Target, a stress responsive A/B barrel domain protein from Pacificibacter: MIIHSVYCAIRAETEQKKIDAVFAKLEKLVTVCDGLLSFQTGPNIDLEHKSQKFTHGFVMKFDSQSALEAYAVHPDHIAAGGDLVAICEGGGDGIMVFDLAV

Starting design, a 94-residue minibinder: GRSRRRSRSEDSEEQREYFEDLREYFEDAFESYMRILKRKYKRHGDGEEAYDAFKDMFFAFKDKFLPDYDDDELDEFFEEMYEEYMELLEEEFF

Computed backbone of the complex, before any changes:
């Protein structure tokens, strides 16, 4: 099982409805990507004040590394990823990814 | 000049930065897909299937991304990338 965790530095001027639309598009990938088991997101409460610039994030579970690899090149994911990059400060430099094999 | 003209020029530079971020992202995505195609089809010698797989992915993606953005530079970029990757597939598999 792979835990795919993504943290992103969304630009402060981004409208909340745009942020919501991008995250809804990412969530919908659960219904189209084989082996993508779950999508979770929520407010970053940052209790310890250690999030730095990363204001938002989400977690996905994949049943295998092969499922994660198929997701990475799935056209729906590539489109949603572009939408996310477009609202991130520094584009891809505003996105931090951890892929934990569990 | 007028501040309106300077503001428009500054907005163009910001849009160029935004475009460069997207270009970098899509270049990485297409290179990753090309690596997968090379592994899957090179071992089978099946270049026509590699062409079909790339075309299907590219147009499925393009239909879902480009309608959300009114940007002629992105359109031109995707046309150039499509042609470039079709040539790479031709060289690799034919």
């Amino acid at each position: 099982m792979i835990i795919h965790s993504v943290y992103c530095a969304i630009r402060a001027e981004t409208e909340q409805k745009k942020i919501d639309a991008v995250f809804a598009k990412l969530e919908k990938l659960v219904t189209v990507c084989d082996g993508l088991l779950s999508f979770q997101t929520g407010p970053n409460i940052d209790l310890e004040h250690k999030s730095q610039k990363f204001t938002h994030g989400f977690v996905m579970k994949f049943d295998s590394q092969s499922a994660l690899e198929a997701y990475a090149v799935h056209p729906d994911h590539i489109a949603a990823g572009g939408d996310l990059v477009a609202i991130c400060e520094g584009g891809g430099d505003g996105i931090m990814v951890f892929d934990l094999a569990v | 000049g007028r501040s309106r003209r300077r503001s428009r020029s500054e907005d163009s530079e910001e849009q160029r930065e935004y475009f460069e971020d997207l270009r970098e992202y899509f270049e990485d995505a297409f290179e990753s897909y090309m690596r997968i195609l090379k592994r899957k089809y090179k071992r089978h010698g099946d270049g026509e299937e590699a062409y079909d797989a790339f075309k299907d992915m590219f147009f499925a993606f393009k239909d879902k991304f480009l309608p959300d953005y009114d940007d002629d530079e992105l359109d031109e970029f995707f046309e150039e990338m499509y042609e470039e990757y079709m040539e790479l597939l031709e060289e690799e598999f034919f």

The site is mostly helical. It runs from target V73 through P75, I78, A79 and G82 to V85 and A86, with charged R11, K25, D76 and D83 nearby. The binder covers it with helices 1 and 2. All structures and outcomes here are computed predictions, not lab measurements.

Edits are to the binder, and each design is compared with the reference, the best design so far.

## Design 1: L22M/A29G/D68Q

L22M/A29G/D68Q is predicted to reduce affinity sharply, and no reliable pose emerges. In the reference, binder L22 lies against target G82, V85 and A86, binder A29 touches target I78, and binder D68 forms a salt bridge with target K25. Glycine may loosen helix 1 and glutamine removes the charge, but the effects can't be separated.

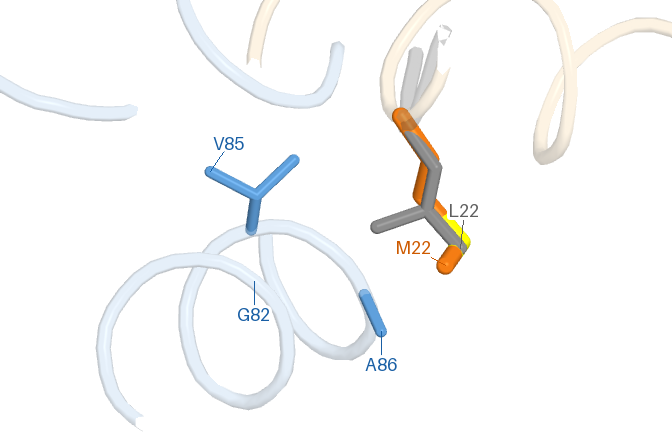
L22M beside target G82, V85 and A86, with the old side chain gray, the new one orange and target residues blue. In every panel, a dashed line is a polar contact in that particular model; a bond that most other predictions lack is treated as absent in the text.

## Design 2: F26Q/D68H

F26Q/D68H is worth a look because it severely impairs predicted binding. The complex is too uncertain to interpret. Binder F26 loses the ring that covers target I78 and G82, and D68 loses its charge pairing with target K25. Either could be responsible.

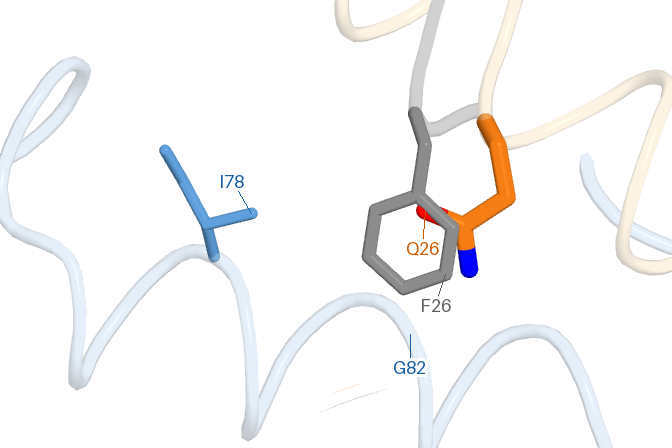
F26Q with target I78 and G82.

## Design 3: I36Y

Modelled binding by the I36Y variant falls far behind the reference, with no dependable placement. Binder I36, on helix 1, rests against target V73, where tyrosine is probably too bulky.

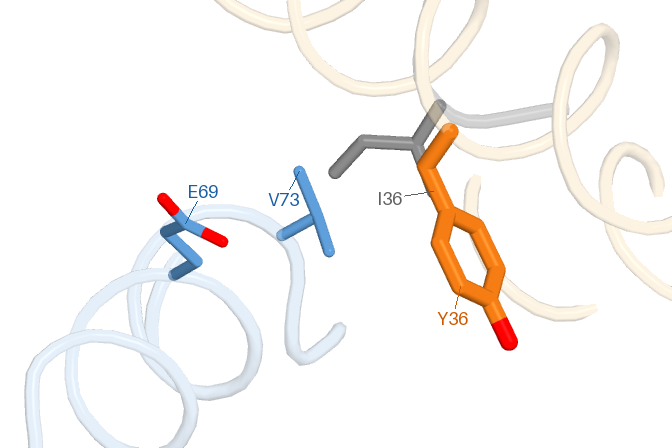
I36Y laid onto the reference pose, near target E69 and V73.

## Design 4: A60S

A60S is predicted to preserve affinity. This helix 2 residue touches target P75 as either alanine or serine, so a small polar group seems tolerated. The reference stays.

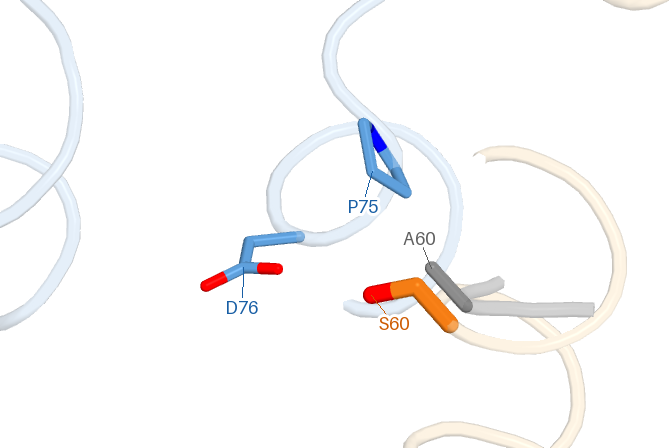
A60S near target P75 and D76.

## Design 5: Y18I

Y18I merits a look because it improves predicted binding. Binder Y18, on helix 1, contacts target A86. Isoleucine keeps that contact and adds target R11, perhaps because its branched shape fits against the arginine's nonpolar stem. This becomes the reference.

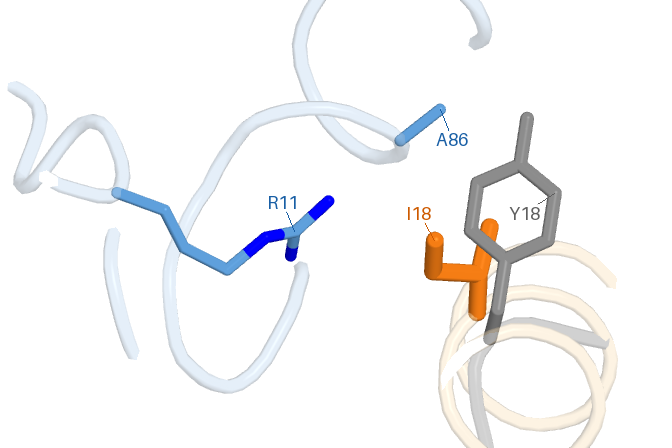
Y18I with target R11 and A86.

## Design 6: D21H/I36V/F65L

Predicted binding by the D21H/I36V/F65L variant trails the reference. Binder H21 touches target G90 and G91 but lacks aspartate's hydrogen bond to the G91 backbone. Binder V36 still meets target V73. Binder F65 spans target A79, G82 and D83, whereas leucine reaches only A79. New hydrogen bonds, from binder L66 to target D83 and binder Y69 to target K18, apparently don't compensate.

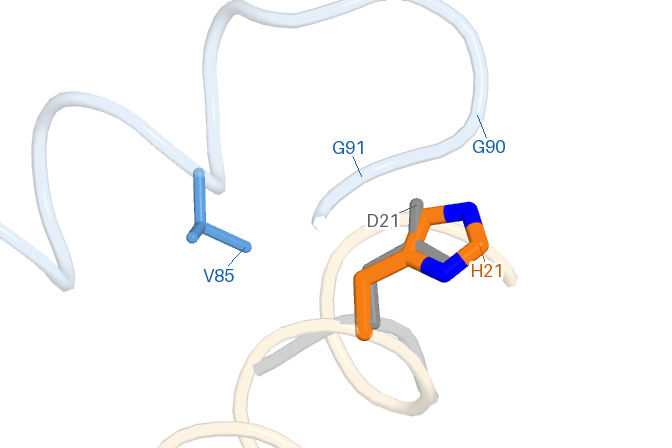
D21H near target V85, G90 and G91.

## Design 7: F65Q

F65Q is predicted to reduce affinity. On helix 2, glutamine gives up the ring's contacts with target A79, G82 and D83 and only grazes target K25. Like leucine, it covers less of the helix, suggesting that this patch favors a broad nonpolar face.

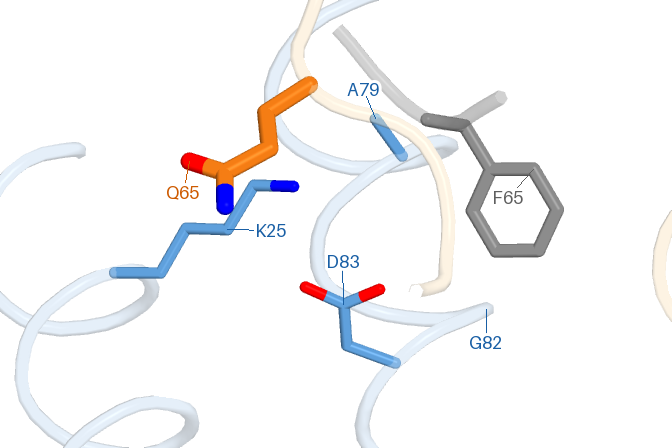
F65Q with target K25, A79, G82 and D83.

## Design 8: D21Y/L22I/Y33V

D21Y/L22I/Y33V is of interest because it greatly weakens computed binding, leaving the pose unresolved. These helix 1 edits remove the carboxylate bonded to target G91, reshape the residue over target V85 and shrink the one at target V73. None can be blamed individually.

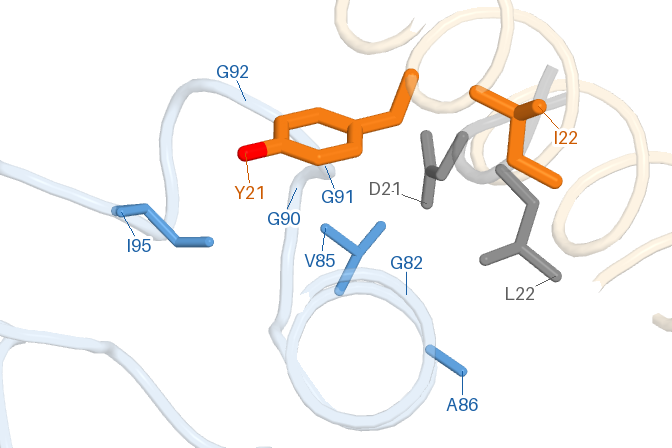
D21Y and L22I near target G82, V85, A86, G90 and G91.

## Design 9: Y33L/F61M

Modelled binding by the Y33L/F61M variant surpasses the reference. Binder M61 keeps phenylalanine's contacts with target P75, I78 and A79. Binder L33 touches target V73 more lightly than tyrosine does, and binder M57 now reaches V73. Slimmer side chains may let the helices settle better, though neither edit is tested alone. Both carry forward.

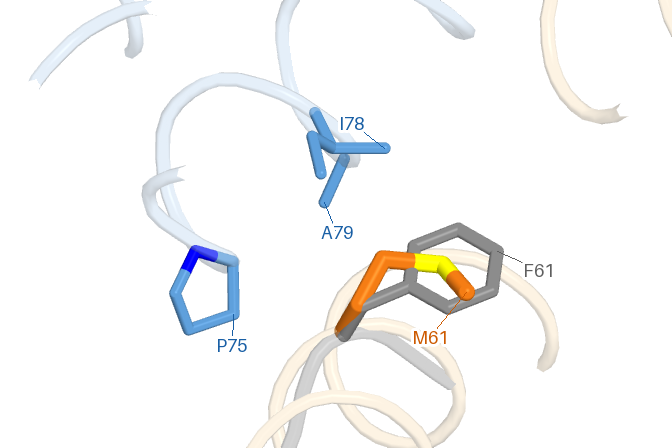
F61M with target P75, I78 and A79.

## Design 10: I18Y/M61W

I18Y/M61W is predicted to leave affinity about unchanged. Restoring binder Y18 loses the target R11 contact. Binder W61 keeps target P75 and I78 and trades A79 for V73, hydrogen bonding to its backbone, while binder A29 leaves I78. Gains and losses may cancel, and the reference stays.

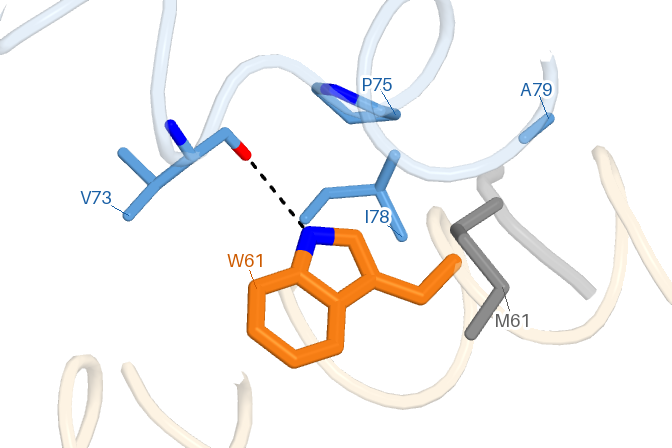
M61W with target V73, P75, I78 and A79.

## Design 11: Y25L

Y25L is worth a look because it drastically impairs predicted binding, and no credible pose remains. Binder Y25, on helix 1, lies across target I78, G81, G82 and V85 and hydrogen bonds to the I78 backbone. Glycines leave a shallow surface that suits a flat ring. Leucine has neither ring nor hydroxyl, which probably explains the loss.

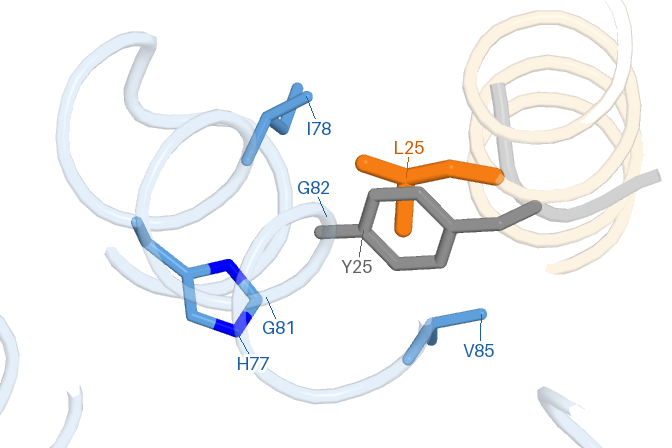
Y25L with target H77, I78, G81, G82 and V85.

## Design 12: D21L/Y25Q/Y69R

Computed binding by the D21L/Y25Q/Y69R variant trails the reference badly, and its placement is uncertain. The edits replace the binder side chains that hydrogen bond to target G91, I78 and D83, respectively. Losing binder Y25 might suffice, but it isn't isolated here.

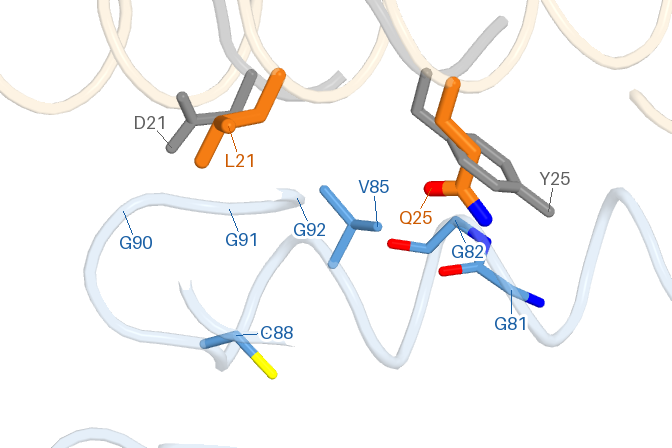
D21L and Y25Q laid onto the reference pose, near target G81, G82, V85 and G91.

## Design 13: M61Y

M61Y is predicted to reduce affinity greatly. Tyrosine leaves methionine's site at target P75, I78 and A79 and hydrogen bonds to target G82 and D83. The binder shifts, its I18 losing target R11 and its R39 pairing with target E69. Since designs with phenylalanine or tryptophan here keep the original site, the hydroxyl is a likelier cause than size.

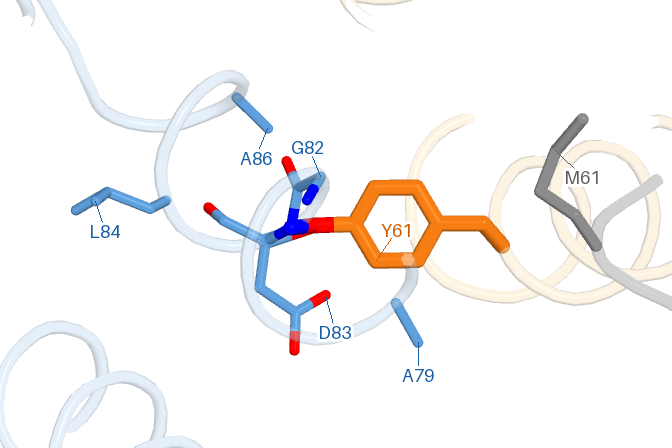
M61Y near target A79, G82 and D83, with the old binder laid onto the new pose.

## Design 14: M57T/A60R/D72P

M57T/A60R/D72P deserves attention because it improves predicted binding. On helix 2, binder T57 touches target P75 where methionine touches V73, and binder L33 closes onto V73. Binder R60 keeps alanine's P75 contact. Binder position 72, in helix 3, has no lasting target contact either way. Closer packing may help, but the credit can't be divided. All three edits enter the reference.

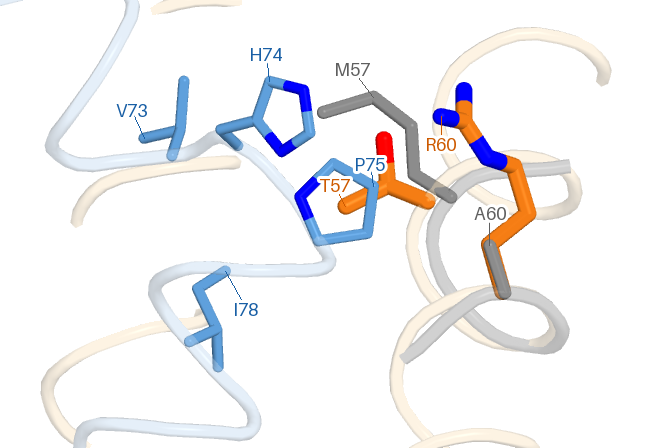
M57T and A60R near target V73, H74, P75 and I78.

## Design 15: R6A/L88E

Predicted binding by the R6A/L88E variant resembles that of the reference. Binder R6, in a loop, gives up only a glancing contact with target E13, and binder position 88 stays off the interface. Neither edit is kept.

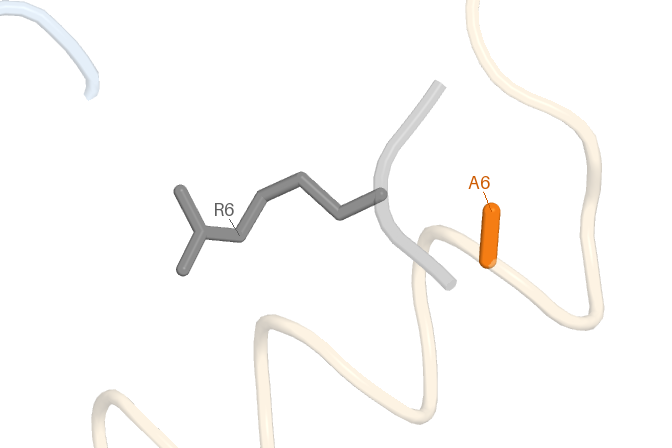
R6A, with the old binder laid onto the new pose and no target residue close enough to draw.

## Design 16: E14D/Y25E/K64H

E14D/Y25E/K64H is predicted to cut affinity steeply, with no trustworthy pose. Binder residue 14 stays acidic, like nearby target E13, and binder K64 loses the charge it pairs with target D76. Binder Y25 is the likeliest source of the loss, since glutamate would bring a charge to a largely nonpolar patch.

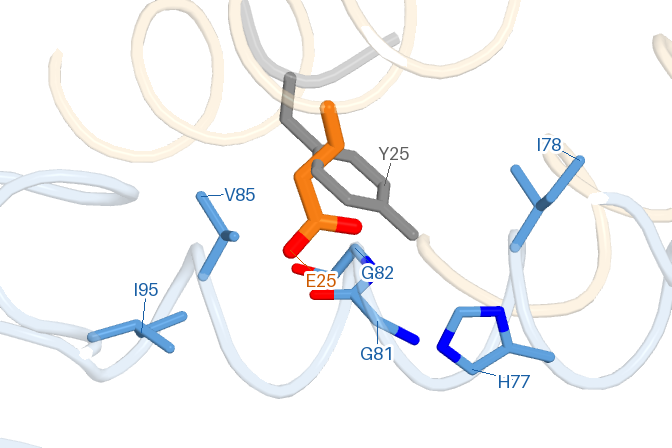
Y25E laid onto the reference pose, near target I78, G81, G82 and V85.

## Design 17: S32R/L88E/E90K

S32R/L88E/E90K is worth noting because it hardly moves predicted binding. Binder R32, on helix 1, turns serine's faint contact with target V73 into a fuller one without evident benefit. The helix 3 edits don't engage the target. The reference stays.

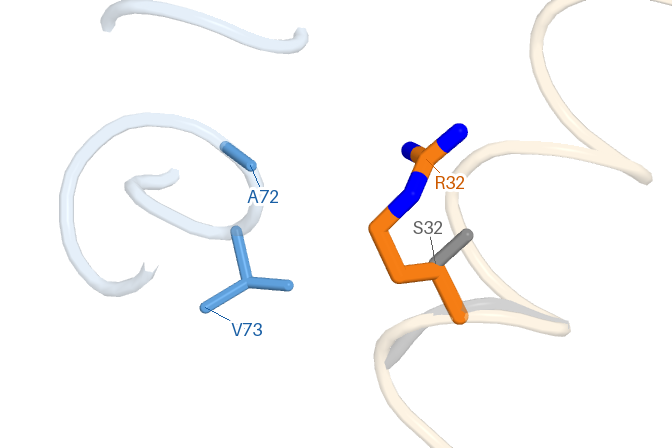
S32R near target A72 and V73.

## Design 18: R5D/R6A/K64T

Modelled binding by the R5D/R6A/K64T variant roughly matches the reference, which stays. The edited loop residues make no sustained target contact. Binder T64 touches target A79 in place of lysine's salt bridge with D76, suggesting that this bridge is dispensable.

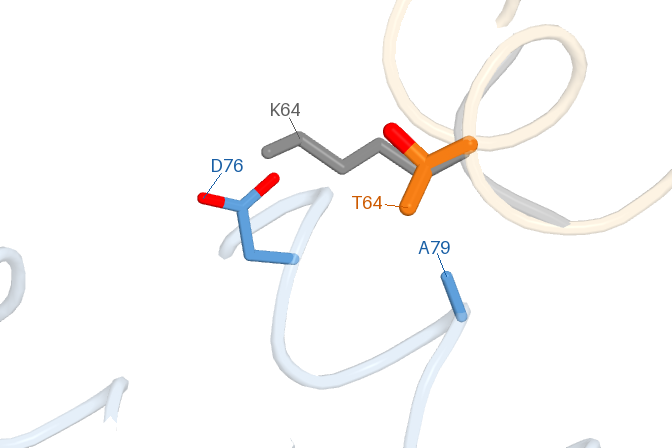
K64T with target D76 and A79.

## Design 19: D28E

D28E is predicted to preserve affinity. Neither acid at this helix 1 position holds a contact with the target, and the edit isn't kept.

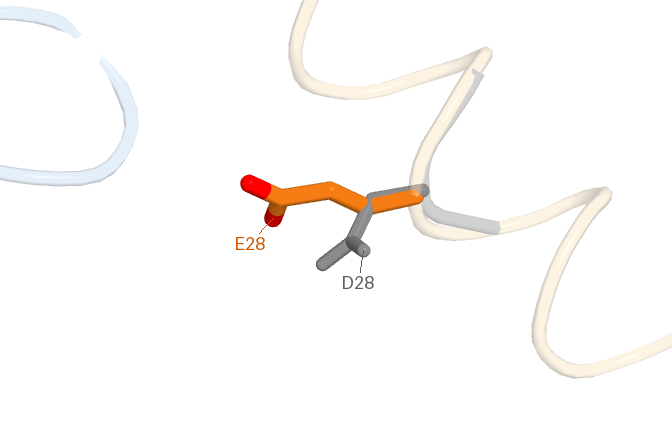
D28E, with no target residue close enough to draw.

## The resulting design

The best is design 14, which carries Y18I/Y33L/M57T/A60R/F61M/D72P. Its predicted binding is far better than that of the start, and its interface is modelled with confidence.

Final sequence: GRSRRRSRSEDSEEQREIFEDLREYFEDAFESLMRILKRKYKRHGDGEEAYDAFKDTFFRMKDKFLPDYDDPELDEFFEEMYEEYMELLEEEFF

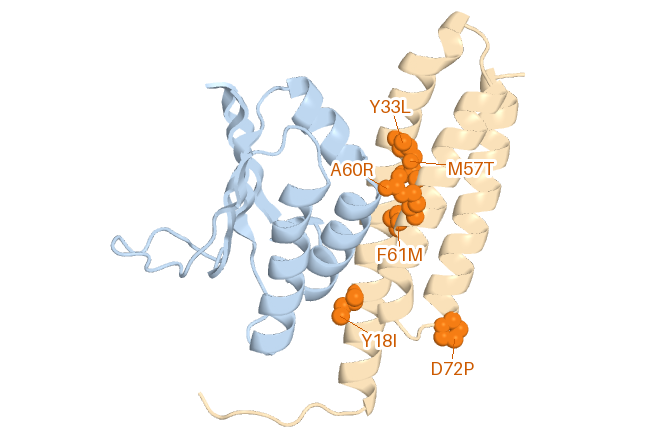
The final complex, with the target pale blue, the binder pale orange and side chains that differ from the start as orange spheres.

## What this target wants

The predictions favor nonpolar cover along the target helix from P75 to A86. Binder position 25 wants tyrosine over target G81 and G82, and position 65 wants phenylalanine across target A79 and G82. Isoleucine is favored at binder 18, against target R11 and A86. Methionine suits binder 61, at target P75, I78 and A79, and tryptophan appears tolerated.

Around target V73 and P75, the favored set is binder L33, I36, T57 and R60, though the edits at 33, 57 and 60 help only as parts of combinations. Binder D21, L22, F26, A29, D68 and Y69 are prudent to keep, although none is tested alone.

The predictions argue against tyrosine at binder 36 or 61, and against replacing the rings at 25 and 65. Extra hydrogen bonds don't appear to make up for lost packing, and the peripheral charge edits tried bring no predicted gain.